An antibody Fv against ferrous iron transport protein A

The site on ferrous iron transport protein A from Myxococcia posed a problem of mixed chemistry. Arginines and acidic residues lay close to leucines and to a strand with backbone groups available for pairing. A partner had to cover nonpolar surface while replacing the hydrogen bonds that polar groups give up on leaving water. All structures and effects on binding described here were computed rather than measured.

Target sequence: MPSASDSSAPTVALDSLRAGERAVIATVEAEGALAQRLADLGFLPGTPISLLRRAPLGDPISFWLRGCELCLRGREARTVRVLRS

Starting Fv: VH: EVQLVESGGGLVQPGGSLRLSCAASGFTISTYFMHWVRQAPGKGLEWVGALLINDITFYNSNLKSRFTISRDTSKNTVYLQMNSLRAEDTAVYYCARDIKGFPFNGFDYWGQGTLVTVSS VL: DIQMTQSPSSLSASVGDRVTITCRASESIDDYLSWYQQKPGKAPKLLIYNANTLQSGVPSRFSGSGSGTDFTLTISSLQPEDFATYYCKQGLPAPLTFGQGTKVEIK

Folding the sequences together gives this model.
Amino acid sequence: MPSASDSSAPTVALDSLRAGERAVIATVEAEGALAQRLADLGFLPGTPISLLRRAPLGDPISFWLRGCELCLRGREARTVRVLRS
Amino acid sequence: EVQLVESGGGLVQPGGSLRLSCAASGFTISTYFMHWVRQAPGKGLEWVGALLINDITFYNSNLKSRFTISRDTSKNTVYLQMNSLRAEDTAVYYCARDIKGFPFNGFDYWGQGTLVTVSS
Amino acid sequence: DIQMTQSPSSLSASVGDRVTITCRASESIDDYLSWYQQKPGKAPKLLIYNANTLQSGVPSRFSGSGSGTDFTLTISSLQPEDFATYYCKQGLPAPLTFGQGTKVEIK
Repeated sequence: MPSASDSSAPTVALDSLRAGERAVIATVEAEGALAQRLADLGFLPGTPISLLRRAPLGDPISFWLRGCELCLRGREARTVRVLRS
Repeated sequence: EVQLVESGGGLVQPGGSLRLSCAASGFTISTYFMHWVRQAPGKGLEWVGALLINDITFYNSNLKSRFTISRDTSKNTVYLQMNSLRAEDTAVYYCARDIKGFPFNGFDYWGQGTLVTVSS
Repeated sequence: DIQMTQSPSSLSASVGDRVTITCRASESIDDYLSWYQQKPGKAPKLLIYNANTLQSGVPSRFSGSGSGTDFTLTISSLQPEDFATYYCKQGLPAPLTFGQGTKVEIK
């Protein structure tokens, strides 16, 4: 929900979404090999993404991204900043 | 039963082109990440590239200008187009299936490979 | 690119021996490490993924350990069918890279 003085909402960590929630990737804060992996898999600014489900212990987490279902670990997902849709 | 069968290998002159096929059975290729891996005679394994479910491709940086990975889902087949071939491309070429879920995690099924020989 | 270095390059062992093969990554790959067995003239076979998860159908004498940069494949009691070449592979970023291989030979 954007603020009254701003047309954009603040970003949240990807791993904070609820099951079924949709978002758009804003930035990826990961560094090094993890950043390269996320970029390779299509975690890029402007990309629509949704959280599908979490494993019973909360990790790993499945996402729908660019026609693919794929898992990230919670520690990987929290490096991705998204805007809720 | 999951199977991968590579074909299309053979003898080719330097500078030539060759298209390899990997026919899959027992699963639908469009639901898995698929890889090509090669092995020069007497040498180790070298990753060539990958094709993701959404048709995004990745290549070993030494090969990407010369090699292209594609698929035909109606034939359940992955392809490796190889151009501007060099002697160092001589190898057995395998296709391999990635484990579903965590990409790049492990190649759980491999074909038997097809030999490409680049020789004048 | 992340380099994977296996040690030793080869070893000789007898049936029943405990065999340990190591794999070192040039930078951290977390636990994105898999192990493969390859016999002459055959395709590689997946043994271990996620550093320590045994693939379905692989005998329990195989185990993997490690995270970060240092990884180990262990065969607790070598069997005749285990004489082969073993490869590790990192799977964190592309390009995916294999170790140079470790040949396990009959003593």

Numbering runs sequentially along each chain. The prefixes H: and L: mark the antibody's heavy and light chains, and residues without a prefix belong to the target. Each variant was made from, and compared with, the best design so far, called the parent.

In the starting model, CDR-H3 lay along the strand from Cys68 to Leu72, and CDR-L3 met the helix carrying Ala33, Arg37 and Asp40. CDR-L1 faced the charged group of Arg73, Arg75 and Glu76.

As far as binding went, H:Phe102Leu was predicted to be neutral. This CDR-H3 phenylalanine had rested on Pro60, Cys71, Leu72 and Arg73, and leucine reached all but Pro60. The backbone hydrogen bond from H:Gly101 to Cys71 and the contact of H:Pro103 with Leu70 also lapsed. A smaller nonpolar group apparently sufficed, but the parent was kept.

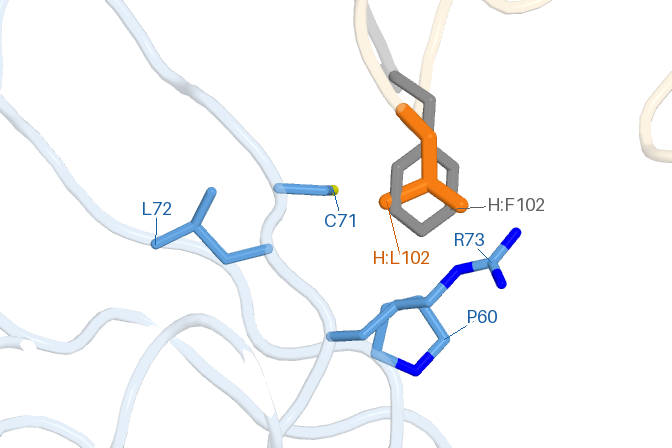
H:Phe102Leu beside Pro60, Cys71, Leu72 and Arg73, with the old side chain gray, the new one orange and target residues blue. These views use one predicted model apiece and draw its polar contacts as dashes; a bond that most other predictions lack is treated as absent in the text.

Predicted binding by the H:Phe58Trp + H:Gly101Lys + L:Leu92Ile variant surpassed that of the parent. In CDR-H2, tryptophan stayed against Asp40 and added a hydrogen bond to its backbone, which a phenyl ring cannot donate. Lysine exchanged the backbone bond to Cys71 for contact with Pro60, while the CDR-L3 isoleucine extended its packing from Ala33 and Arg37 to Leu34. L:Asn50 also gained a hydrogen bond to Arg73. No single replacement could be credited, and all three were carried forward.

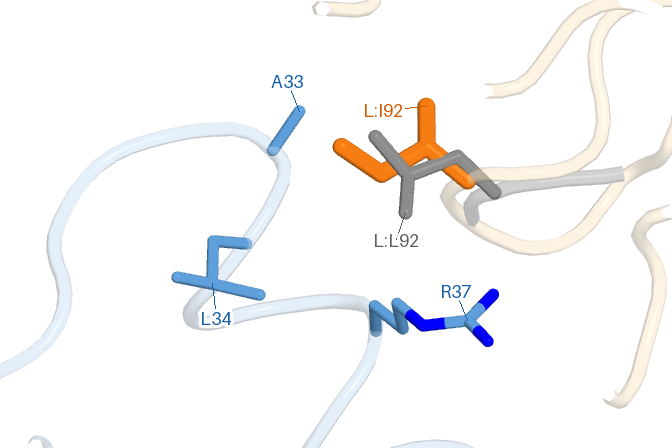
L:Leu92Ile with Ala33, Leu34 and Arg37.

Benchmarked against this parent, H:Lys101His + L:Tyr32Phe + L:Pro93Ile ranked about equally for predicted binding. Histidine lay against Glu69 and Cys71, hydrogen bonding to the backbone of each, and isoleucine added Arg37 to proline's contacts with Ala33 and Gln36. Removing the tyrosine hydroxyl in CDR-L1, however, cost the hydrogen bond to Glu76, and the ring no longer touched Arg73. Gains and losses may have cancelled, and the parent stayed.

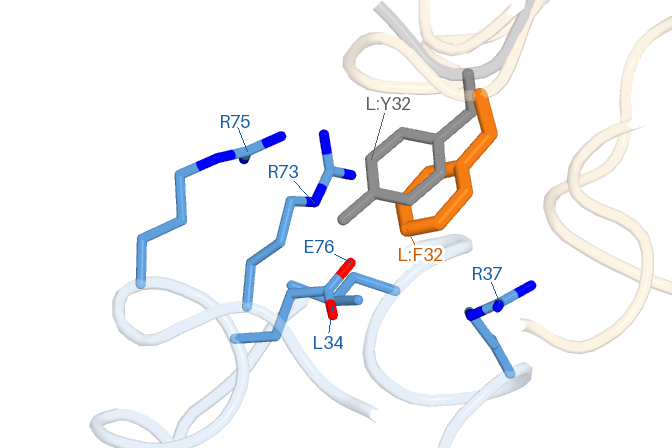
L:Tyr32Phe among Leu34, Arg37, Arg73, Arg75 and Glu76.

The combination H:Lys101Arg + H:Pro103Leu + L:Gly91Ala brought a steep decline in predicted binding. Arginine lay on Cys71 instead of Pro60, and leucine met Leu41 and Leu72 but gave up proline's contact with Leu70 and its backbone hydrogen bond to Arg37. Alanine preserved its own backbone bond to Arg37. The Fv shifted on the target, perhaps because replacing a proline and a glycine altered the loop shapes around that arginine.

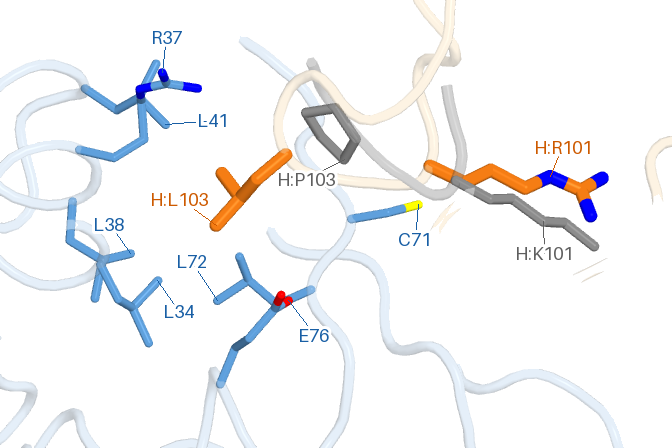
H:Pro103Leu and H:Lys101Arg near Arg37, Leu41, Cys71 and Leu72.

Following H:Phe102Leu + L:Asp30Leu + L:Tyr32Phe, the complex was predicted to be far less stable, and no reliable binding geometry emerged. In the parent, L:Asp30 had formed a salt bridge with Arg75 and L:Tyr32 a hydrogen bond with Glu76, neither of which a nonpolar substitute could make. Since the replacements at H:102 and L:32 had each appeared in neutral variants, suspicion fell on the lost carboxylate or on the accumulated losses.

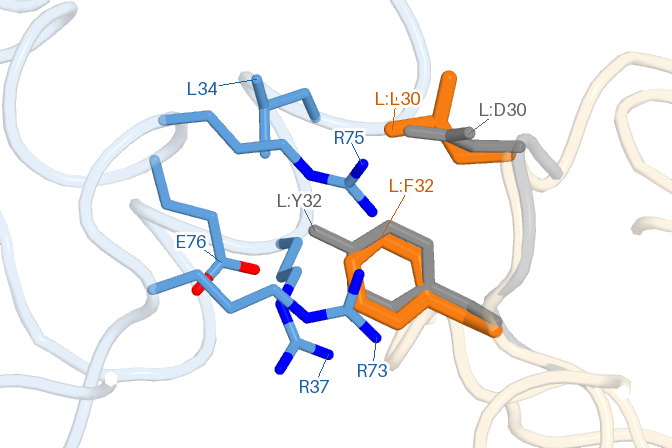
L:Tyr32Phe and L:Asp30Leu, overlaid on the parent complex, near Arg37, Arg73, Arg75 and Glu76.

For binding to the target, H:Phe102Trp was computed to be detrimental. The indole touched Pro60 and Cys71 as well as Arg73, where this parent's phenylalanine had packed only on Arg73. Elsewhere, H:Lys101 moved from Pro60 to Cys71, H:Phe33 left Leu70 and H:Trp58 lost its hydrogen bond. The larger ring may have won its contacts by disturbing others.

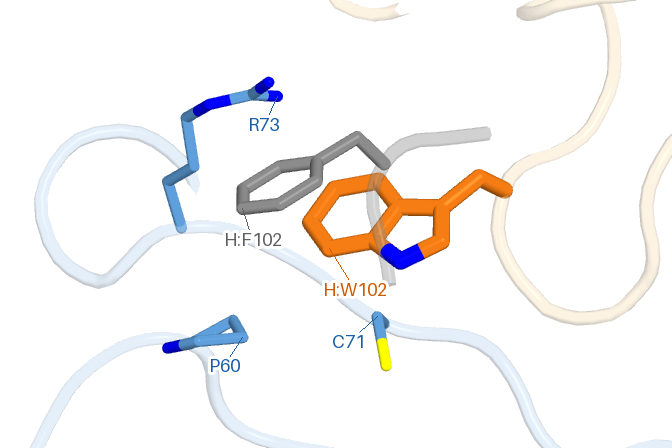
H:Phe102Trp against Pro60, Cys71 and Arg73.

Modelled binding by L:Glu27Ile + L:Tyr32Gln + L:Ala94Val trailed far behind that of the parent, and the Fv settled in a different orientation. L:Glu27 had only grazed Ala33, whereas L:Tyr32 had engaged Arg37, Arg73 and Glu76; neither successor held a lasting contact. Valine lay against Gly46, without alanine's backbone bond to Asp40. Glutamine, though polar, probably could not replace the broad face of an aromatic ring, but its share of the loss was unknown.

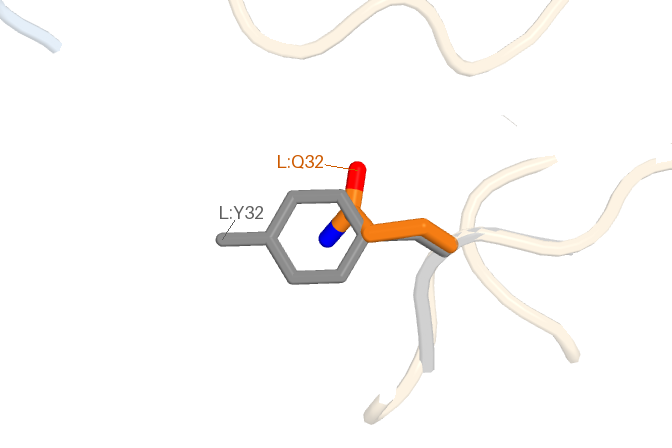
L:Tyr32Gln, with the parent overlaid on the variant's pose and no target residue near enough to draw.

Set against the parent, H:Leu52Phe + L:Asp30Tyr + L:Tyr32Pro ranked much lower for predicted binding and could not be placed with confidence. The replacements enlarged a CDR-H2 residue that had touched Cys68, removed the charge that paired with Arg75, and deleted the ring beside Glu76. Proline could also have distorted CDR-L1.

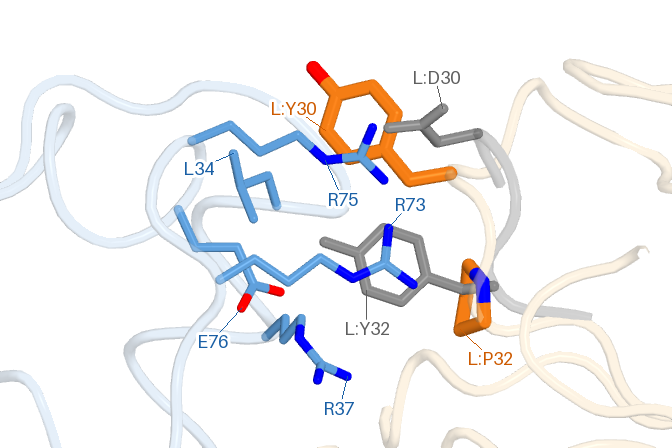
L:Tyr32Pro and L:Asp30Tyr, overlaid on the parent complex, near Arg37, Arg73, Arg75 and Glu76.

With H:Pro103Arg + L:Glu27Tyr + L:Asn50Ser, the predicted outcome was a large decline, again without a dependable model of the complex. Arginine put a positive charge where proline had touched Leu70 and bonded to Arg37, plausibly a hostile setting for a cation. The shorter serine may have been unable to keep asparagine's hydrogen bond to Arg73, while L:Glu27 had offered little contact to lose.

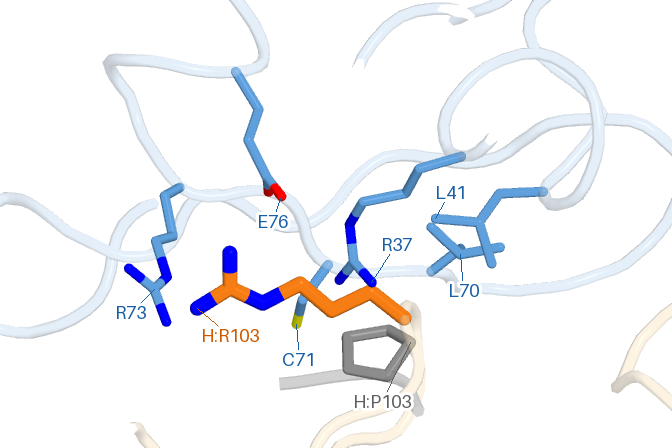
H:Pro103Arg, overlaid on the parent complex, near Arg37, Leu41, Leu70 and Arg73.

After H:Trp58Phe + H:Lys101His + L:Pro93Ile, the complex was predicted to be more stable. Histidine again left Pro60 for Glu69 and Cys71, restoring the backbone pairing with Cys71, and isoleucine again reached Arg37. Phenylalanine still covered Asp40, though without a hydrogen bond. This variant differed from the earlier neutral one only in having phenylalanine at H:58 and tyrosine at L:32, so one or both of those accounted for its advantage. It became the parent.

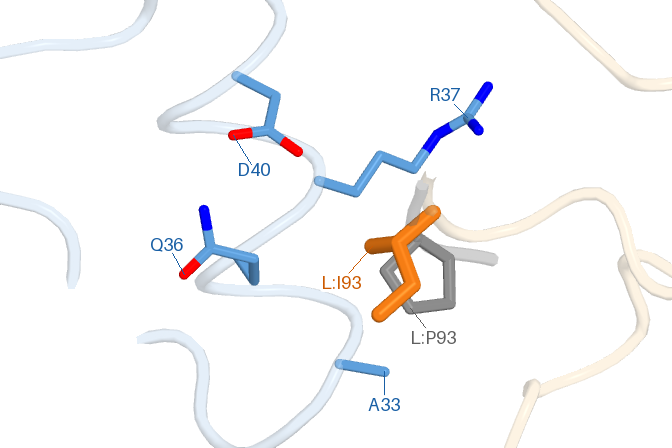
L:Pro93Ile with Ala33, Gln36, Arg37 and Asp40.

In terms of predicted binding, H:Phe33Leu + L:Asp31Gln + L:Tyr32Arg was strongly detrimental, and no trustworthy pose was found. H:Phe33 in CDR-H1 had touched Cys68 and Leu70, L:Asp31 had formed salt bridges with Arg73 and Arg75, and L:Tyr32 had lain against Arg37 and Glu76. Removing an anion and adding a cation probably set CDR-L1 at odds with the target's arginines.

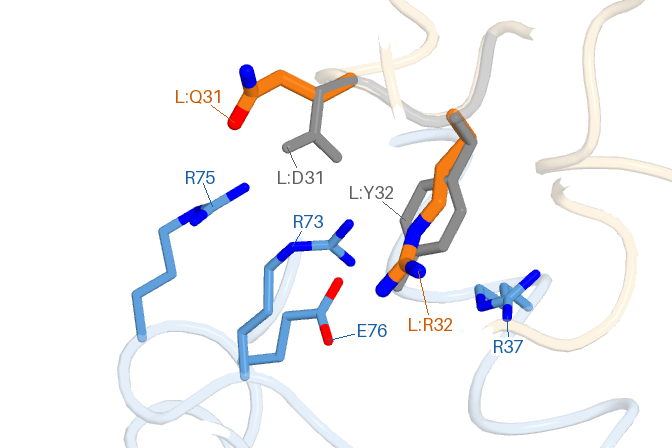
L:Tyr32Arg and L:Asp31Gln, overlaid on the parent complex, near Arg37, Arg73, Arg75 and Glu76.

Computed binding by the L:Ile92Glu variant fell far short of the parent's. The backbone bond to Arg37 survived, but the packing on Ala33 and Arg37 disappeared, and the new carboxylate lay close to Glu76. L:Asp31 also lost its salt bridge with Arg75. Despite the neighboring arginine, this position seemed to call for a nonpolar side chain.

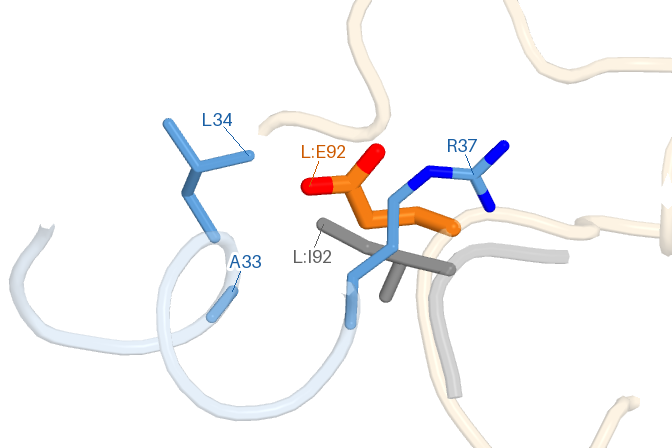
L:Ile92Glu beside Ala33, Leu34 and Arg37.

Compared with the parent, H:Pro103Tyr ranked about level for predicted binding. Tyrosine retained the backbone bond to Arg37 and the packing on Leu41 and Leu70, and also touched Cys71 and bonded to its backbone. Meanwhile H:His101 lost its backbone pairing with Cys71, and H:Phe102 its contact there. One set of interactions appeared to have been traded for another, and proline was retained.

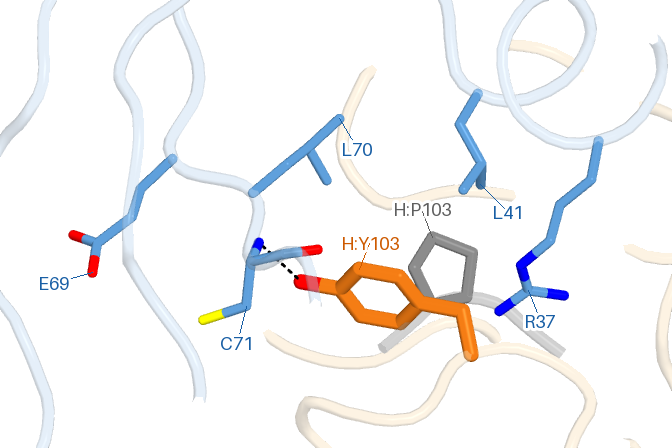
H:Pro103Tyr among Arg37, Leu41, Glu69, Leu70 and Cys71.

The replacements H:Ile53Phe + H:Phe58Trp + L:Tyr32Asn led to a large drop in predicted binding. In CDR-H2, the new phenylalanine packed on Arg66 and Cys68, where isoleucine had only brushed Cys68, and tryptophan remained on Asp40. Asparagine scarcely reached Arg37 and lost Glu76 altogether. That loss was the likeliest cause, although it was not isolated.

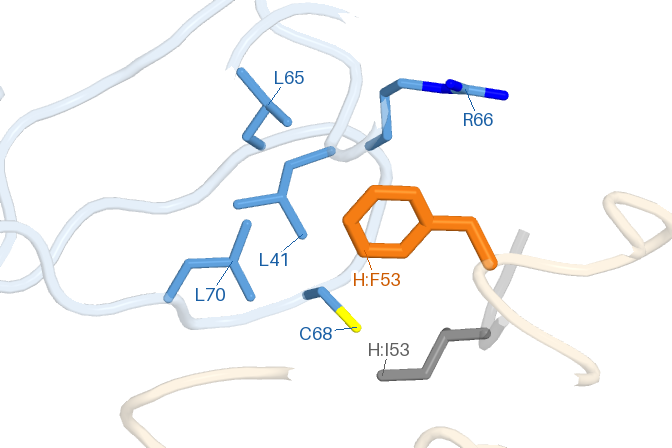
H:Ile53Phe, with the parent overlaid on the variant's pose, near Arg66, Cys68 and Leu70.

Following H:Phe58Tyr + L:Asp31Gln + L:Ile93Val, the modelled complex was less stable. Tyrosine added a hydrogen bond to the Asp40 backbone, and valine touched the same helix residues as isoleucine. Glutamine, however, reduced the salt bridges with Arg73 and Arg75 to a hydrogen bond with Arg73. L:Asp30 picked up a salt bridge to Arg73, but the pattern suggested that charge at L:31 was hard to replace.

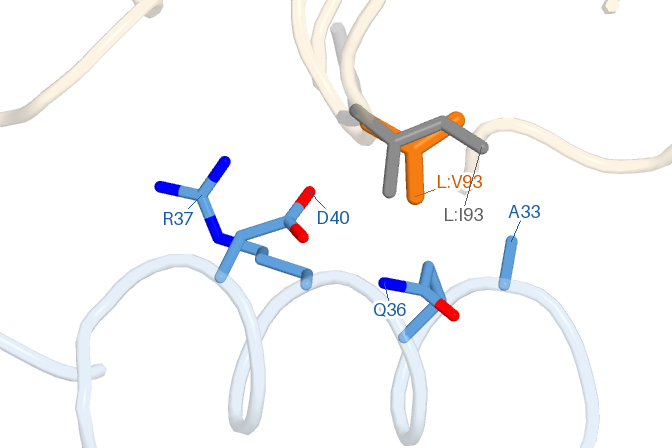
L:Ile93Val with Ala33, Gln36, Arg37 and Asp40.

Where binding was concerned, L:Tyr32Trp was predicted to be detrimental. Tryptophan kept the packing on Arg37 and Glu76 and the hydrogen bond to Glu76, and even added contact with Arg73. These contacts did not explain the decline; the bulkier ring may simply have fitted less well.

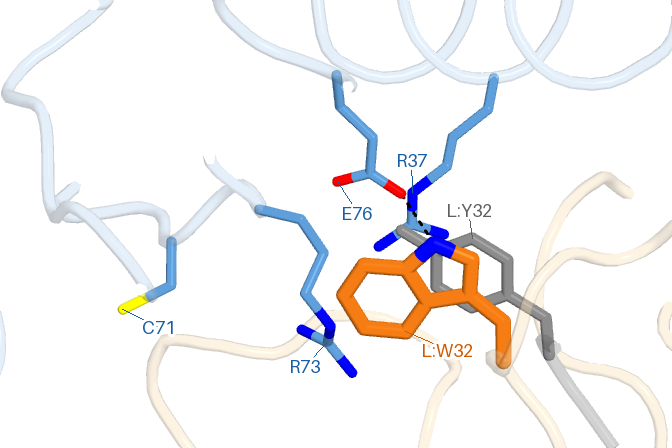
L:Tyr32Trp among Arg37, Cys71, Arg73 and Glu76.

Predicted binding by the H:Pro103Gly variant trailed that of the parent. The backbone bond to Arg37 remained, but nothing at this position now covered Leu41 and Leu70. Glycine may also have loosened the loop, although the tolerance of tyrosine suggested that nonpolar contact mattered more than proline's rigidity.

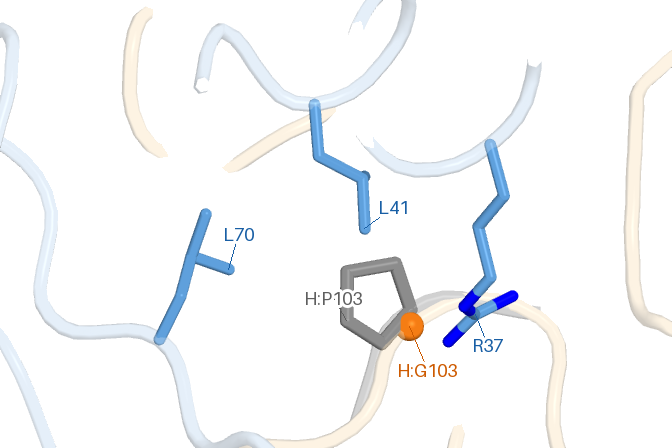
H:Pro103Gly near Arg37, Leu41 and Leu70.

Benchmarked against the parent, H:Phe33Ser ranked higher for predicted binding. Serine made no persistent contact where phenylalanine had touched Cys68 and Leu70, and H:Asn54 lost its hydrogen bond to the Arg66 backbone. The contacts offered no explanation for the gain, though removing the ring may have relieved crowding. The replacement was kept.

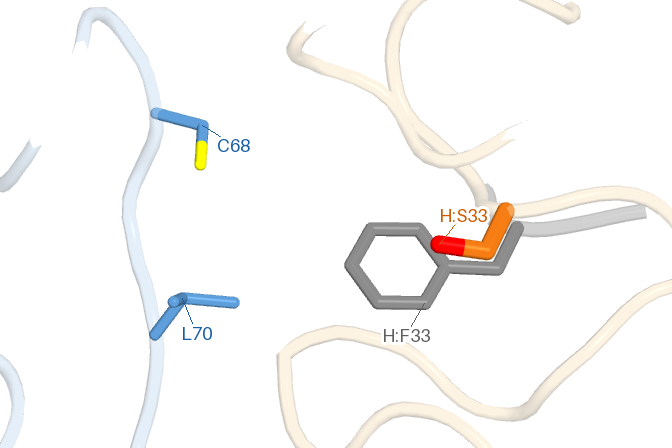
H:Phe33Ser near Cys68 and Leu70.

This variant was the best overall, with a confidently modelled interface and predicted binding far above that of the starting Fv. Its net replacements were H:Phe33Ser + H:Gly101His + L:Leu92Ile + L:Pro93Ile.

Final Fv: VH: EVQLVESGGGLVQPGGSLRLSCAASGFTISTYSMHWVRQAPGKGLEWVGALLINDITFYNSNLKSRFTISRDTSKNTVYLQMNSLRAEDTAVYYCARDIKHFPFNGFDYWGQGTLVTVSS VL: DIQMTQSPSSLSASVGDRVTITCRASESIDDYLSWYQQKPGKAPKLLIYNANTLQSGVPSRFSGSGSGTDFTLTISSLQPEDFATYYCKQGIIAPLTFGQGTKVEIK

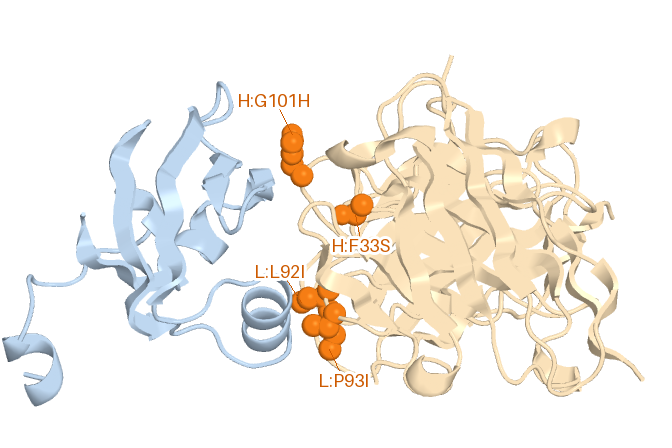
The final complex, with the target pale blue, the Fv pale orange and side chains that differ from the start as orange spheres.

At the charged patch, the predictions favored tyrosine at L:32, with its ring against Arg37 and Arg73 and its hydrogen bond to Glu76. They also favored keeping L:Asp31 opposite Arg73 and Arg75, with L:Asp30 beside it, although those aspartates were only ever replaced in combinations. Along the helix, the best designs used backbone hydrogen bonds to Arg37, isoleucines at L:92 and L:93, and phenylalanine at H:58 over Asp40. Along the strand, the predictions favored histidine at H:101 paired with Cys71, a moderately sized nonpolar residue at H:102, proline or tyrosine at H:103 to cover Leu41 and Leu70, and a small serine at H:33. They argued against a carboxylate at L:92, glycine at H:103, tryptophan at H:102 or L:32, and combinations that stripped CDR-L1 of its aromatic ring or negative charge.